# Designing an antibody Fv against RaiA

The starting design was an antibody Fv modelled against the ribosome-associated translation inhibitor RaiA from Sinomicrobium.

Target sequence: MKTDVHFVKLNTSKRIEDLTVKKIDTLTKKFDWVIKADVFFKQDPSSDGKGKICEIHLSVPGPEIFASSDKTSFEASLAETLDSIRKQLNKRKQQLNPR

Starting design: VH: QVQLVQSGAEVKKPGSSVKVSCKASGGTSDNLILSWVRQAPGQGLEWMGWIITFSGMANYAQKFQGRVIITADESSNTAYMELNSLKSEDTAVYYCAKMTFFTPVGGGGGNEQALSIWGQGTMVTVSS VL: DIVLTQTPLSLPVSLGDQASISCRSSQSLDDYNLNNELHWYLQKPGQSPKLLIYKVSNLASGVPDRFSGSGSGTDFTLKISRVEAEDLGVYFCSQDVGFPLLTFGAGTKLELK

Structure prediction before any mutation:
């Protein structure tokens, strides 16, 4: 499973990239049907005190699994986005393995 | 660009089995999802199942559960569909088809999960 | 299970006509978990199906812009602004939001009068 991390019109951060890859690898270890992950870090300068956006797209059997969060730090946005992704992965797992 | 090449036509007797191959070539073969779809003469398309070629995980339409086995050989980039206990109603063209995924572009588009690339089809005739 | 109902089943046309093909879903496809994953395929005589339109309105690579798709929820439409000879064949809608199942409509045969 491949994880691509994109910084949209932002300087890259090896620390955020390494954290993201590690957390996604850990999360997806028990979901061997995840094909790839694309992560986007964005900043919205119009957000009031927020604007650190994390989007995660998982390519999986069936509709993509997607989540996005807009918080005061990229770490906070990543954490909230991953929580939403985890819930969706568990739901999809039940649909793939009803037994 | 990936190409899907299927094995040749087969004539089978009722009660026997058929195994159709689908070889992927001409592109990256990583993390493919391949579907099998059949079409009886003069009729529509019927989805049979899919496989993730990397993991070997497969899922089947309920109608075919227990009769169909979909497998993949990652080393040869080849997927297989085996249909057992053949009946005359199983006479059809059998297609393999690849689902396409692409990287989303900033704020745009989810992945494409449509069957973008199809094999040439394999006619399987079941007759006494 | 999601059932796709195509109308008409046969659509006789003259070259140059506008054509319109409907696909109706037994369940809404724009629910949060369903994401409007409705696609259109064209199968010409003696050929494999080819992807024409994905995710309602997006043209596949190499598809001319006389083709368009629209719709949401339960009601989807494929249109051809000016039918050409290479457009003749059977059009299938499909969905993959009723995961894990893919389903197809019964097809609409576009044929000359």
């Amino acid at each position: 499973m491949k994880t691509d991390v994109h910084f949209v019109k932002l300087n890259t951060s090896k620390r955020i990239e390494d954290l993201t890859v590690k957390k996604i690898d850990t999360l997806t270890k028990k979901f061997d049907w995840v094909i790839k992950a694309d992560v986007f870090f964005k900043q919205d300068p119009s957000s009031d005190g927020k604007g650190k956006i994390c989007e995660i797209h998982l390519s999986v059997p069936g509709p993509e699994i997607f989540a996005s969060s807009d918080k005061t730090s990229f770490e906070a946005s990543l954490a909230e986005t991953l929580d939403s992704i985890r819930k969706q992965l568990n739901k999809r797992k039940q649909q793939l393995n009803p037994r | 660009q990936v190409q899907l090449v299927q094995s040749g036509a087969e004539v089978k007797k009722p009660g026997s089995s058929v195994k159709v191959s689908c070889k992927a070539s001409g592109g990256t073969s990583d993390n493919l999802i391949l579907s099998w779809v059949r079409q009886a003469p003069g009729q529509g398309l019927e989805w049979m199942g899919w496989i993730i070629t990397f993991s070997g995980m497969a899922n089947y339409a309920q109608k075919f559960q227990g009769r169909v086995i979909i497998t993949a050989d990652e080393s040869s980039n080849t997927a297989y569909m085996e249909l057992n206990s053949l009946k005359s109603e199983d006479t059809a063209v059998y297609y393999c088809a690849k689902m396409t995924f692409f990287t989303p572009v900033g704020g745009g588009g989810g992945n494409e999960q449509a069957l973008s690339i199809w094999g040439q089809g394999t006619m399987v005739t079941v007759s006494s | 299970d999601i059932v796709l109902t195509q109308t008409p089943l046969s659509l006789p046309v003259s070259l140059g006509d506008q054509a319109s093909i409907s696909c109706r879903s037994s369940q809404s496809l724009d629910d949060y978990n369903l994401n409007n994953e409705l696609h259109w395929y064209l199968q010409k005589p003696g050929q494999s199906p080819k992807l024409l339109i994905y995710k309602v309105s997006n043209l596949a690579s190499g598809v001319p812009d006389r083709f368009s798709g629209s719709g949401s929820g339960t009601d989807f439409t494929l249109k051809i602004s000016r039918v050409e000879a290479e457009d003749l064949g059977v059009y299938f809608c499909s969905q993959d939001v009723g995961f894990p199942l893919l389903t197809f409509g019964a097809g609409t045969k576009l044929e000359l009068k």

All structures here were computed, and every statement about binding is a prediction from a modelled interface rather than a measurement. Numbering runs sequentially along each chain, without an antibody numbering scheme.

VH I33, W50 and I52 and VL F99 surrounded the target's P61 loop, while VH M57 lay against target W33 and L96. CDR-H3 reached across the neighbouring strands, with VH P104 on target F40 and H57. Each mutant was built on, and compared with, the best design so far, called the incumbent.

## 1. VH G106F and VL E37Y

With VH G106F and VL E37Y, predicted affinity rose sharply. The glycine had only grazed target F40 and K42; phenylalanine lay against both, plus V8, I53 and E55. VL Y37, unlike the glutamate, engaged the target, contacting P63 and hydrogen-bonding to the E64 backbone. VH G107 also gained a backbone hydrogen bond to target E55. Both rings plausibly helped by covering exposed surface, and this mutant became the incumbent.

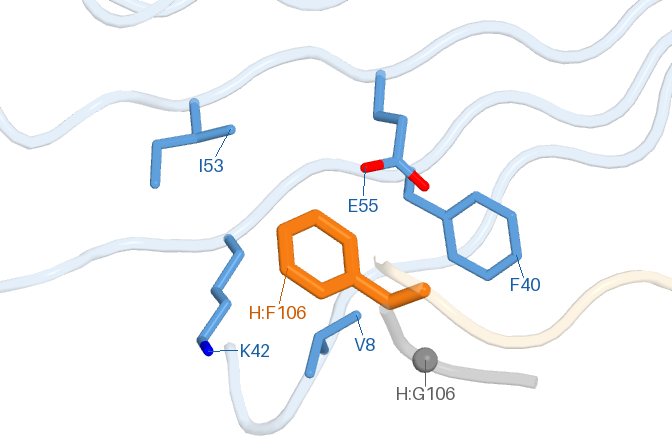
VH G106F beside target V8, F40, K42, I53 and E55, with the old side chain gray, the new one orange and target residues blue. Throughout, dashed lines are the polar contacts of just the one model drawn; the text follows the consensus of the predictions, so the two can differ.

## 2. VH G109R and VL F99A

Bearing VH G109R and VL F99A, the binder was predicted to bind more readily. VH R109 only brushed target E64, and VL A99 gave up the ring's contacts with target P61, G62, R92 and L96. The contacts did not explain the gain, but both mutations were kept.

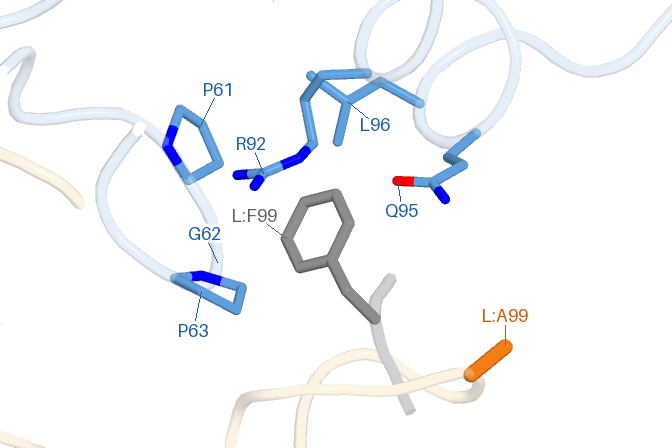
VL F99A near target P61, G62, P63, R92, Q95 and L96.

## 3. VH G110V and VL P100K

If VH G110V and VL P100K were made, binding was expected to be much poorer. VH G110 had hydrogen-bonded through its backbone to target E64, whereas valine made no lasting contact. VL position 100 stayed clear of the target. The loop may have needed glycine's conformational freedom to make that bond. The incumbent stood.

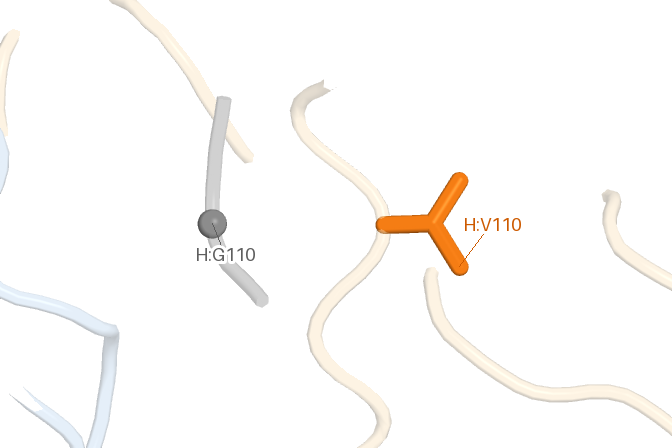
VH G110V, with the old binder overlaid on the new pose and no target residue near enough to draw.

## 4. VH M57R and P104I

VH M57R and P104I yielded a far looser predicted binder and were discarded. Arginine retained target W33 and formed a salt bridge with D32, but lost methionine's contact with L96. Isoleucine touched target D38, F40 and H57, just as proline had. Lost nonpolar contact or lost loop rigidity could have outweighed the new charge pair.

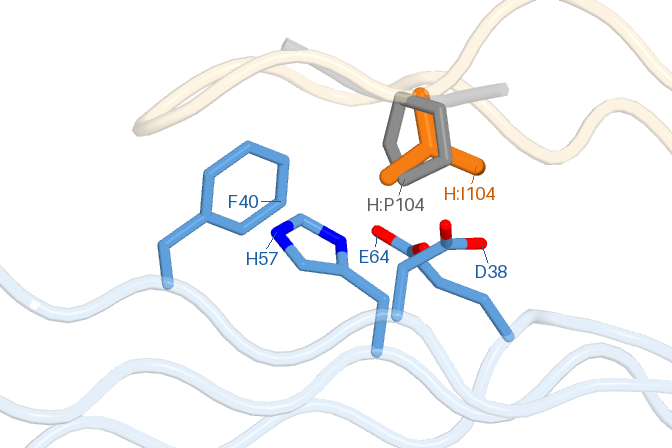
VH P104I beside target D38, F40, H57 and E64.

## 5. VH F106G, VH G108E and VL D96N

Carrying VH F106G, VH G108E and VL D96N, the binder was impaired in predicted binding. Restoring glycine surrendered the ring's contacts around target F40, and VH G107 lost its bond to target E55. VH E108 gained a backbone hydrogen bond to target H57, while VL position 96 remained peripheral. The missing ring was the likeliest cause, and the incumbent stayed.

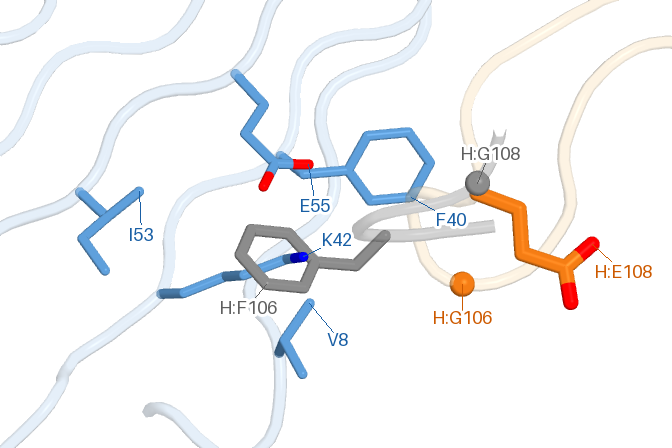
VH F106G and G108E, shown with target V8, F40, K42, I53 and E55.

## 6. VH T103P and VL L101I

Computationally, the mutant with VH T103P and VL L101I bound comparably to the incumbent. Proline lost only threonine's glancing contact with target K36 and D38, and VL position 101 touched the target in neither form. Little seemed to be at stake, and neither mutation was kept.

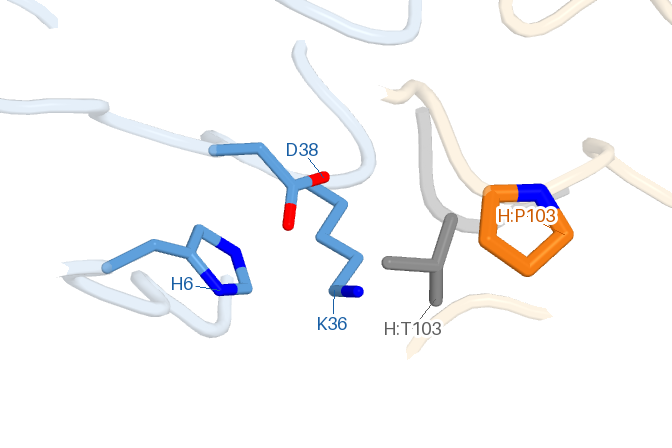
VH T103P near target H6, K36 and D38.

## 7. VH W50I and F106N

With VH W50I and F106N, predicted affinity fell steeply. Tryptophan had covered target P61 and L96, and phenylalanine the patch around target F40. Neither smaller replacement held any contact, so two separate anchors were probably lost together. The incumbent remained.

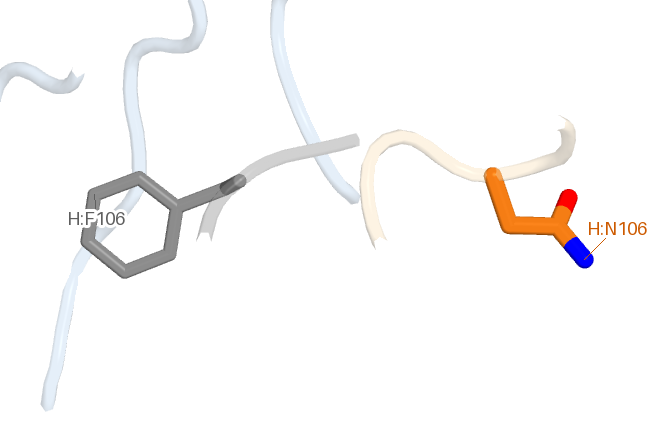
VH F106N, with the old binder superposed on the new pose and no target residue within drawing range.

## 8. VH F101L and P104F

Given VH F101L and P104F, the binder was predicted to bind far less readily and was set aside. Leucine kept target I35 but lost S59 and V60; the new phenylalanine kept target F40 and H57 but lost D38. The pose shifted, and VH F106 left target K42 and I53, suggesting that the reshaped loop no longer fitted the strands.

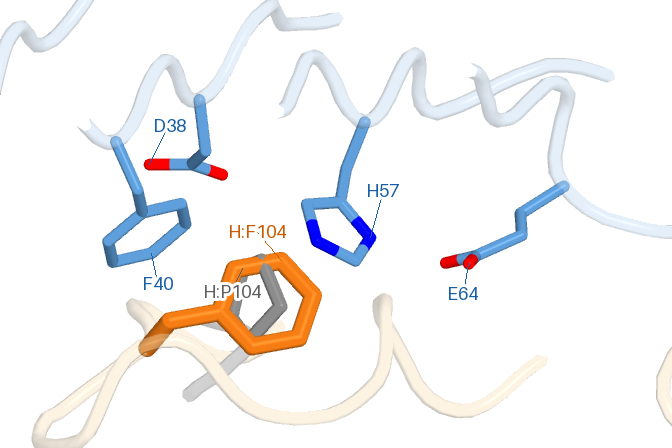
VH P104F beside target D38, F40, H57 and E64.

## 9. VH T103V and R109L

Once VH T103V and R109L were made, binding was likely to be much poorer. Valine settled against target K36, while leucine lost arginine's light touch on target E64. VH F106 also came away from target F40, K42 and I53, an indirect loss that may have mattered most. The incumbent held.

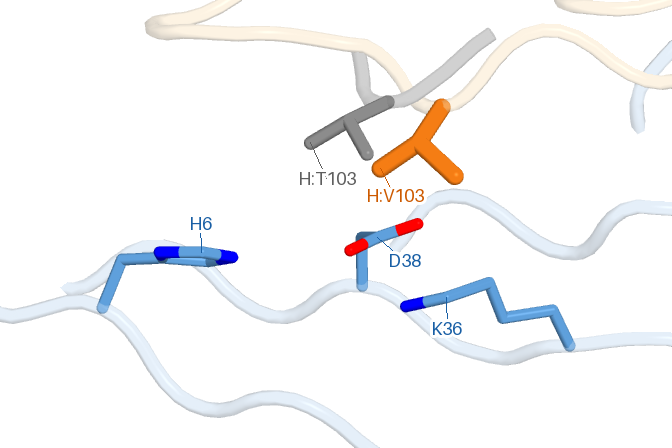
VH T103V near target H6, K36 and D38.

## 10. VH F106D and VL Y32M

VH F106D and VL Y32M gave a looser predicted binder, which was dropped. Of the ring's partners, aspartate retained only target V8, and the bond from VH G107 to target E55 disappeared. VL position 32 made no contact before or after. A short carboxylate presumably suited this largely nonpolar patch poorly.

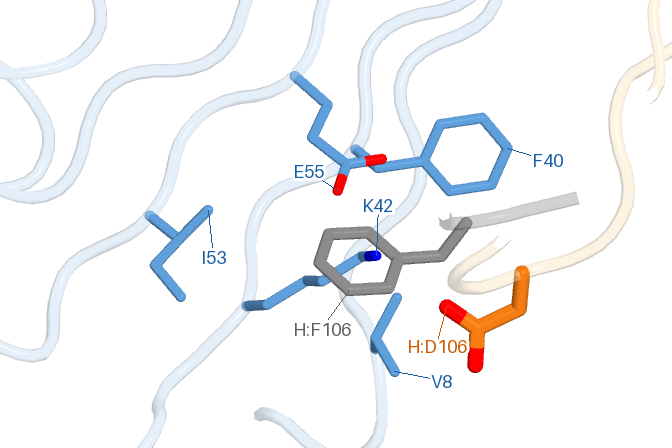
VH F106D beside target V8, F40, K42, I53 and E55.

## 11. VH N31K, VH F54G and VL L59R

Carrying VH N31K, VH F54G and VL L59R, the binder was improved in predicted binding and became the incumbent. Where asparagine had made no stable contact, lysine hydrogen-bonded to the target D32 backbone and lay against I35. VH F54G removed only marginal contacts, and VL position 59 stayed off the target. Lysine's reach offered a plausible, though unisolated, explanation.

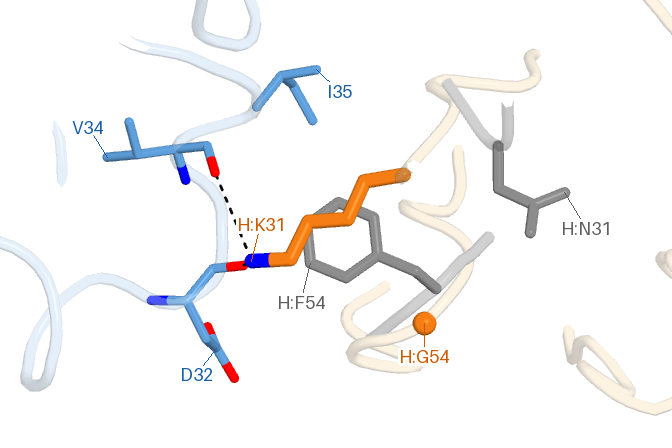
VH N31K and F54G near target D32, V34 and I35.

## 12. VH L32Y and N111S

In the computation, the mutant with VH L32Y and N111S bound about as well as the incumbent. Tyrosine just reached target I35, which leucine had not. Serine exchanged asparagine's hydrogen bond to target S59 for contact with E64. Gains and losses apparently balanced, and neither mutation was adopted.

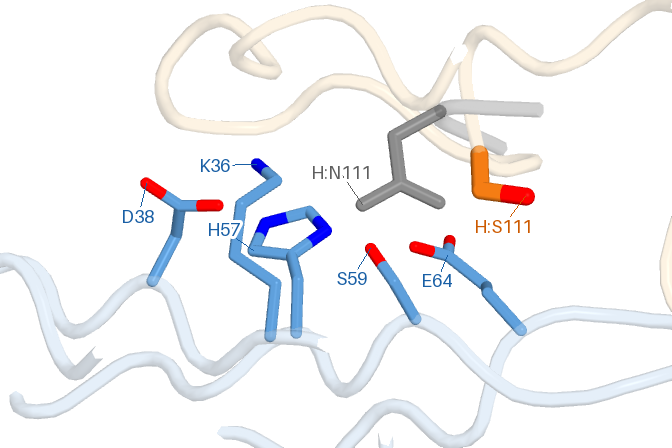
VH N111S with target K36, D38, H57, S59 and E64.

## 13. VH W50M and P104F

With VH W50M and P104F, predicted affinity dropped greatly. Methionine reached target P61 but, unlike tryptophan, missed L96. Phenylalanine again lost target D38, while VH F106 lost target I53 and VH G107 its bond to target E55. Both regions appeared to suffer, and the incumbent stood.

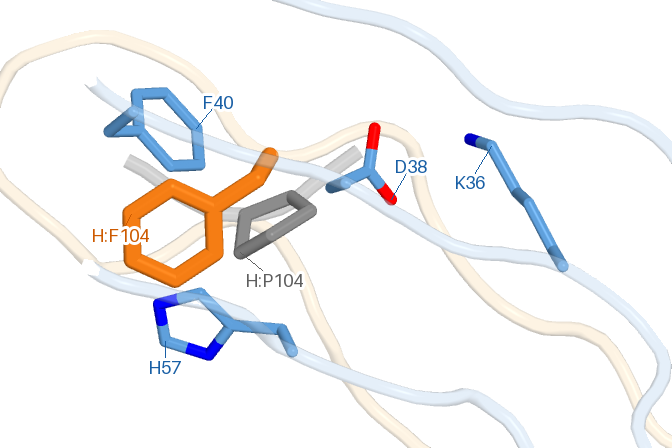
VH P104F beside target K36, D38, F40 and H57.

## 14. VH F106E and VL D96K

Bearing VH F106E and VL D96K, the binder was expected to bind much less readily and was rejected. Glutamate kept target V8 and F40 and formed a salt bridge with K42, but lost I53 and sat near the like-charged E55. VL K96, like the aspartate, only skimmed the target loop, and VH W50 lost target L96. Repulsion and reduced nonpolar coverage may have outweighed the salt bridge.

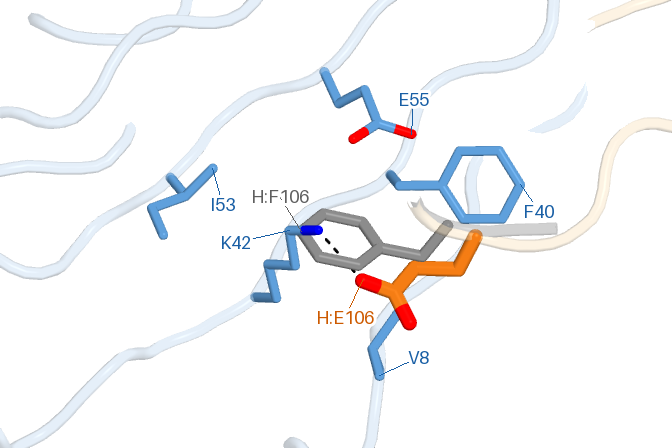
VH F106E beside target V8, F40, K42, I53 and E55.

## 15. VH I33L and VL A99Q

If VH I33L and VL A99Q were made, predicted binding was comparable. Leucine kept target P61 but released I35, as did VH K31. Glutamine reached target Q95, which alanine had not, and VH F101 gained target V60. These exchanges seemed to cancel, so the incumbent stayed.

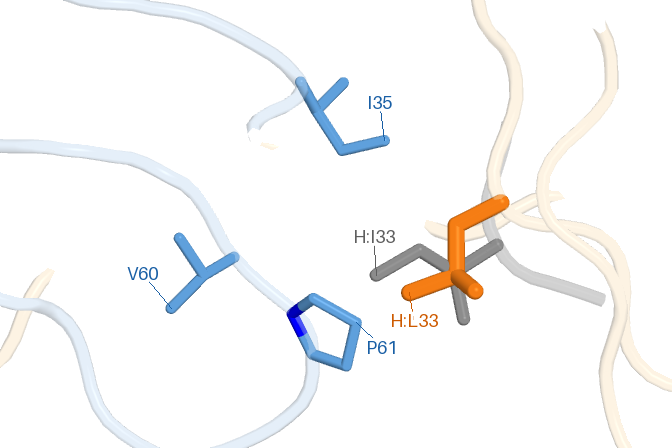
VH I33L near target I35, V60 and P61.

## 16. VH I33L and G108E

VH I33L and G108E yielded a tighter predicted binder, the new incumbent. Leucine again kept target P61 and released I35, while glutamate, much like glycine, only grazed target E55, H57 and E64. VH F101 gained target V60, and VH Q113 hydrogen-bonded to the target G62 backbone. The loop may have settled better, but the mutated residues' own contacts did not explain the gain.

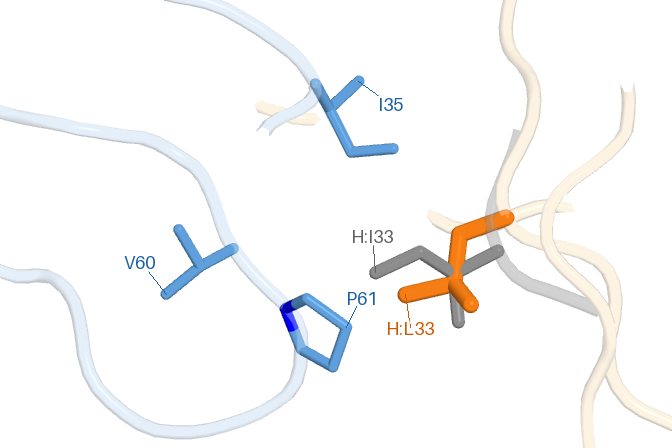
VH I33L with target I35, V60 and P61.

## 17. VH P104Y, N111S and Q113N

Carrying VH P104Y, N111S and Q113N, the binder was severely impaired in predicted binding. Tyrosine held target F40 but lost D38 and H57, and VH F106 left target V8, F40 and K42. VH position 111 made no contact either way, and VH N113 preserved the bond to target G62. Replacing proline had probably disturbed the loop again, and the incumbent remained.

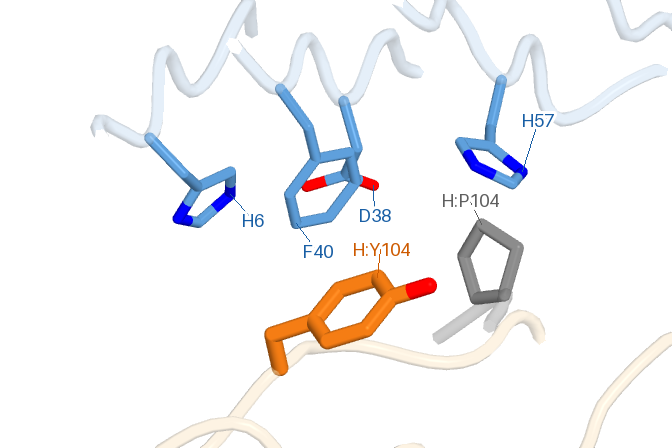
VH P104Y near target H6, D38, F40 and H57, with the old binder overlaid on the new pose.

## What the target wanted

Mutant 16 was the best overall, with a confidently modelled interface and far better predicted binding than the start. It carried VH N31K, I33L, F54G, G106F, G108E and G109R, and VL E37Y, F99A and L59R.

Final design: VH: QVQLVQSGAEVKKPGSSVKVSCKASGGTSDKLLLSWVRQAPGQGLEWMGWIITGSGMANYAQKFQGRVIITADESSNTAYMELNSLKSEDTAVYYCAKMTFFTPVFGERGNEQALSIWGQGTMVTVSS VL: DIVLTQTPLSLPVSLGDQASISCRSSQSLDDYNLNNYLHWYLQKPGQSPKLLIYKVSNRASGVPDRFSGSGSGTDFTLKISRVEAEDLGVYFCSQDVGAPLLTFGAGTKLELK

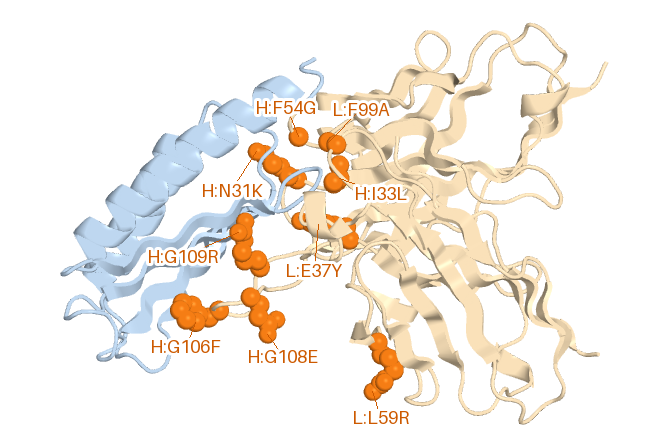
The final complex, with the target pale blue, the binder pale orange and side chains differing from the start as orange spheres.

The predictions favored aromatic coverage of two regions, although mutations always came in groups and individual credit remained an inference. VH F106 covered the target strands at V8, F40 and I53. Around target P61, VH W50 also reached L96, VH F101 lay on V60, and VL Y37 met P63. Nonpolar VH L33, I52 and M57 completed the surface spanning target P61, W33 and I35.

The models also favored preserving the shape of CDR-H3, with proline at VH 104 and glycine at VH 110. Polar contacts mainly involved backbone atoms: VH G107 bonded to target E55, VH G110 and VL Y37 to target E64, VH Q113 to target G62, and VH K31 to target D32 and V34.

The changes to avoid, on these predictions, were shrinking VH W50, replacing VH P104 with a bulkier residue, and putting glycine or a polar or acidic side chain at VH 106. Neither mutant that traded nonpolar contact for a salt bridge came out ahead.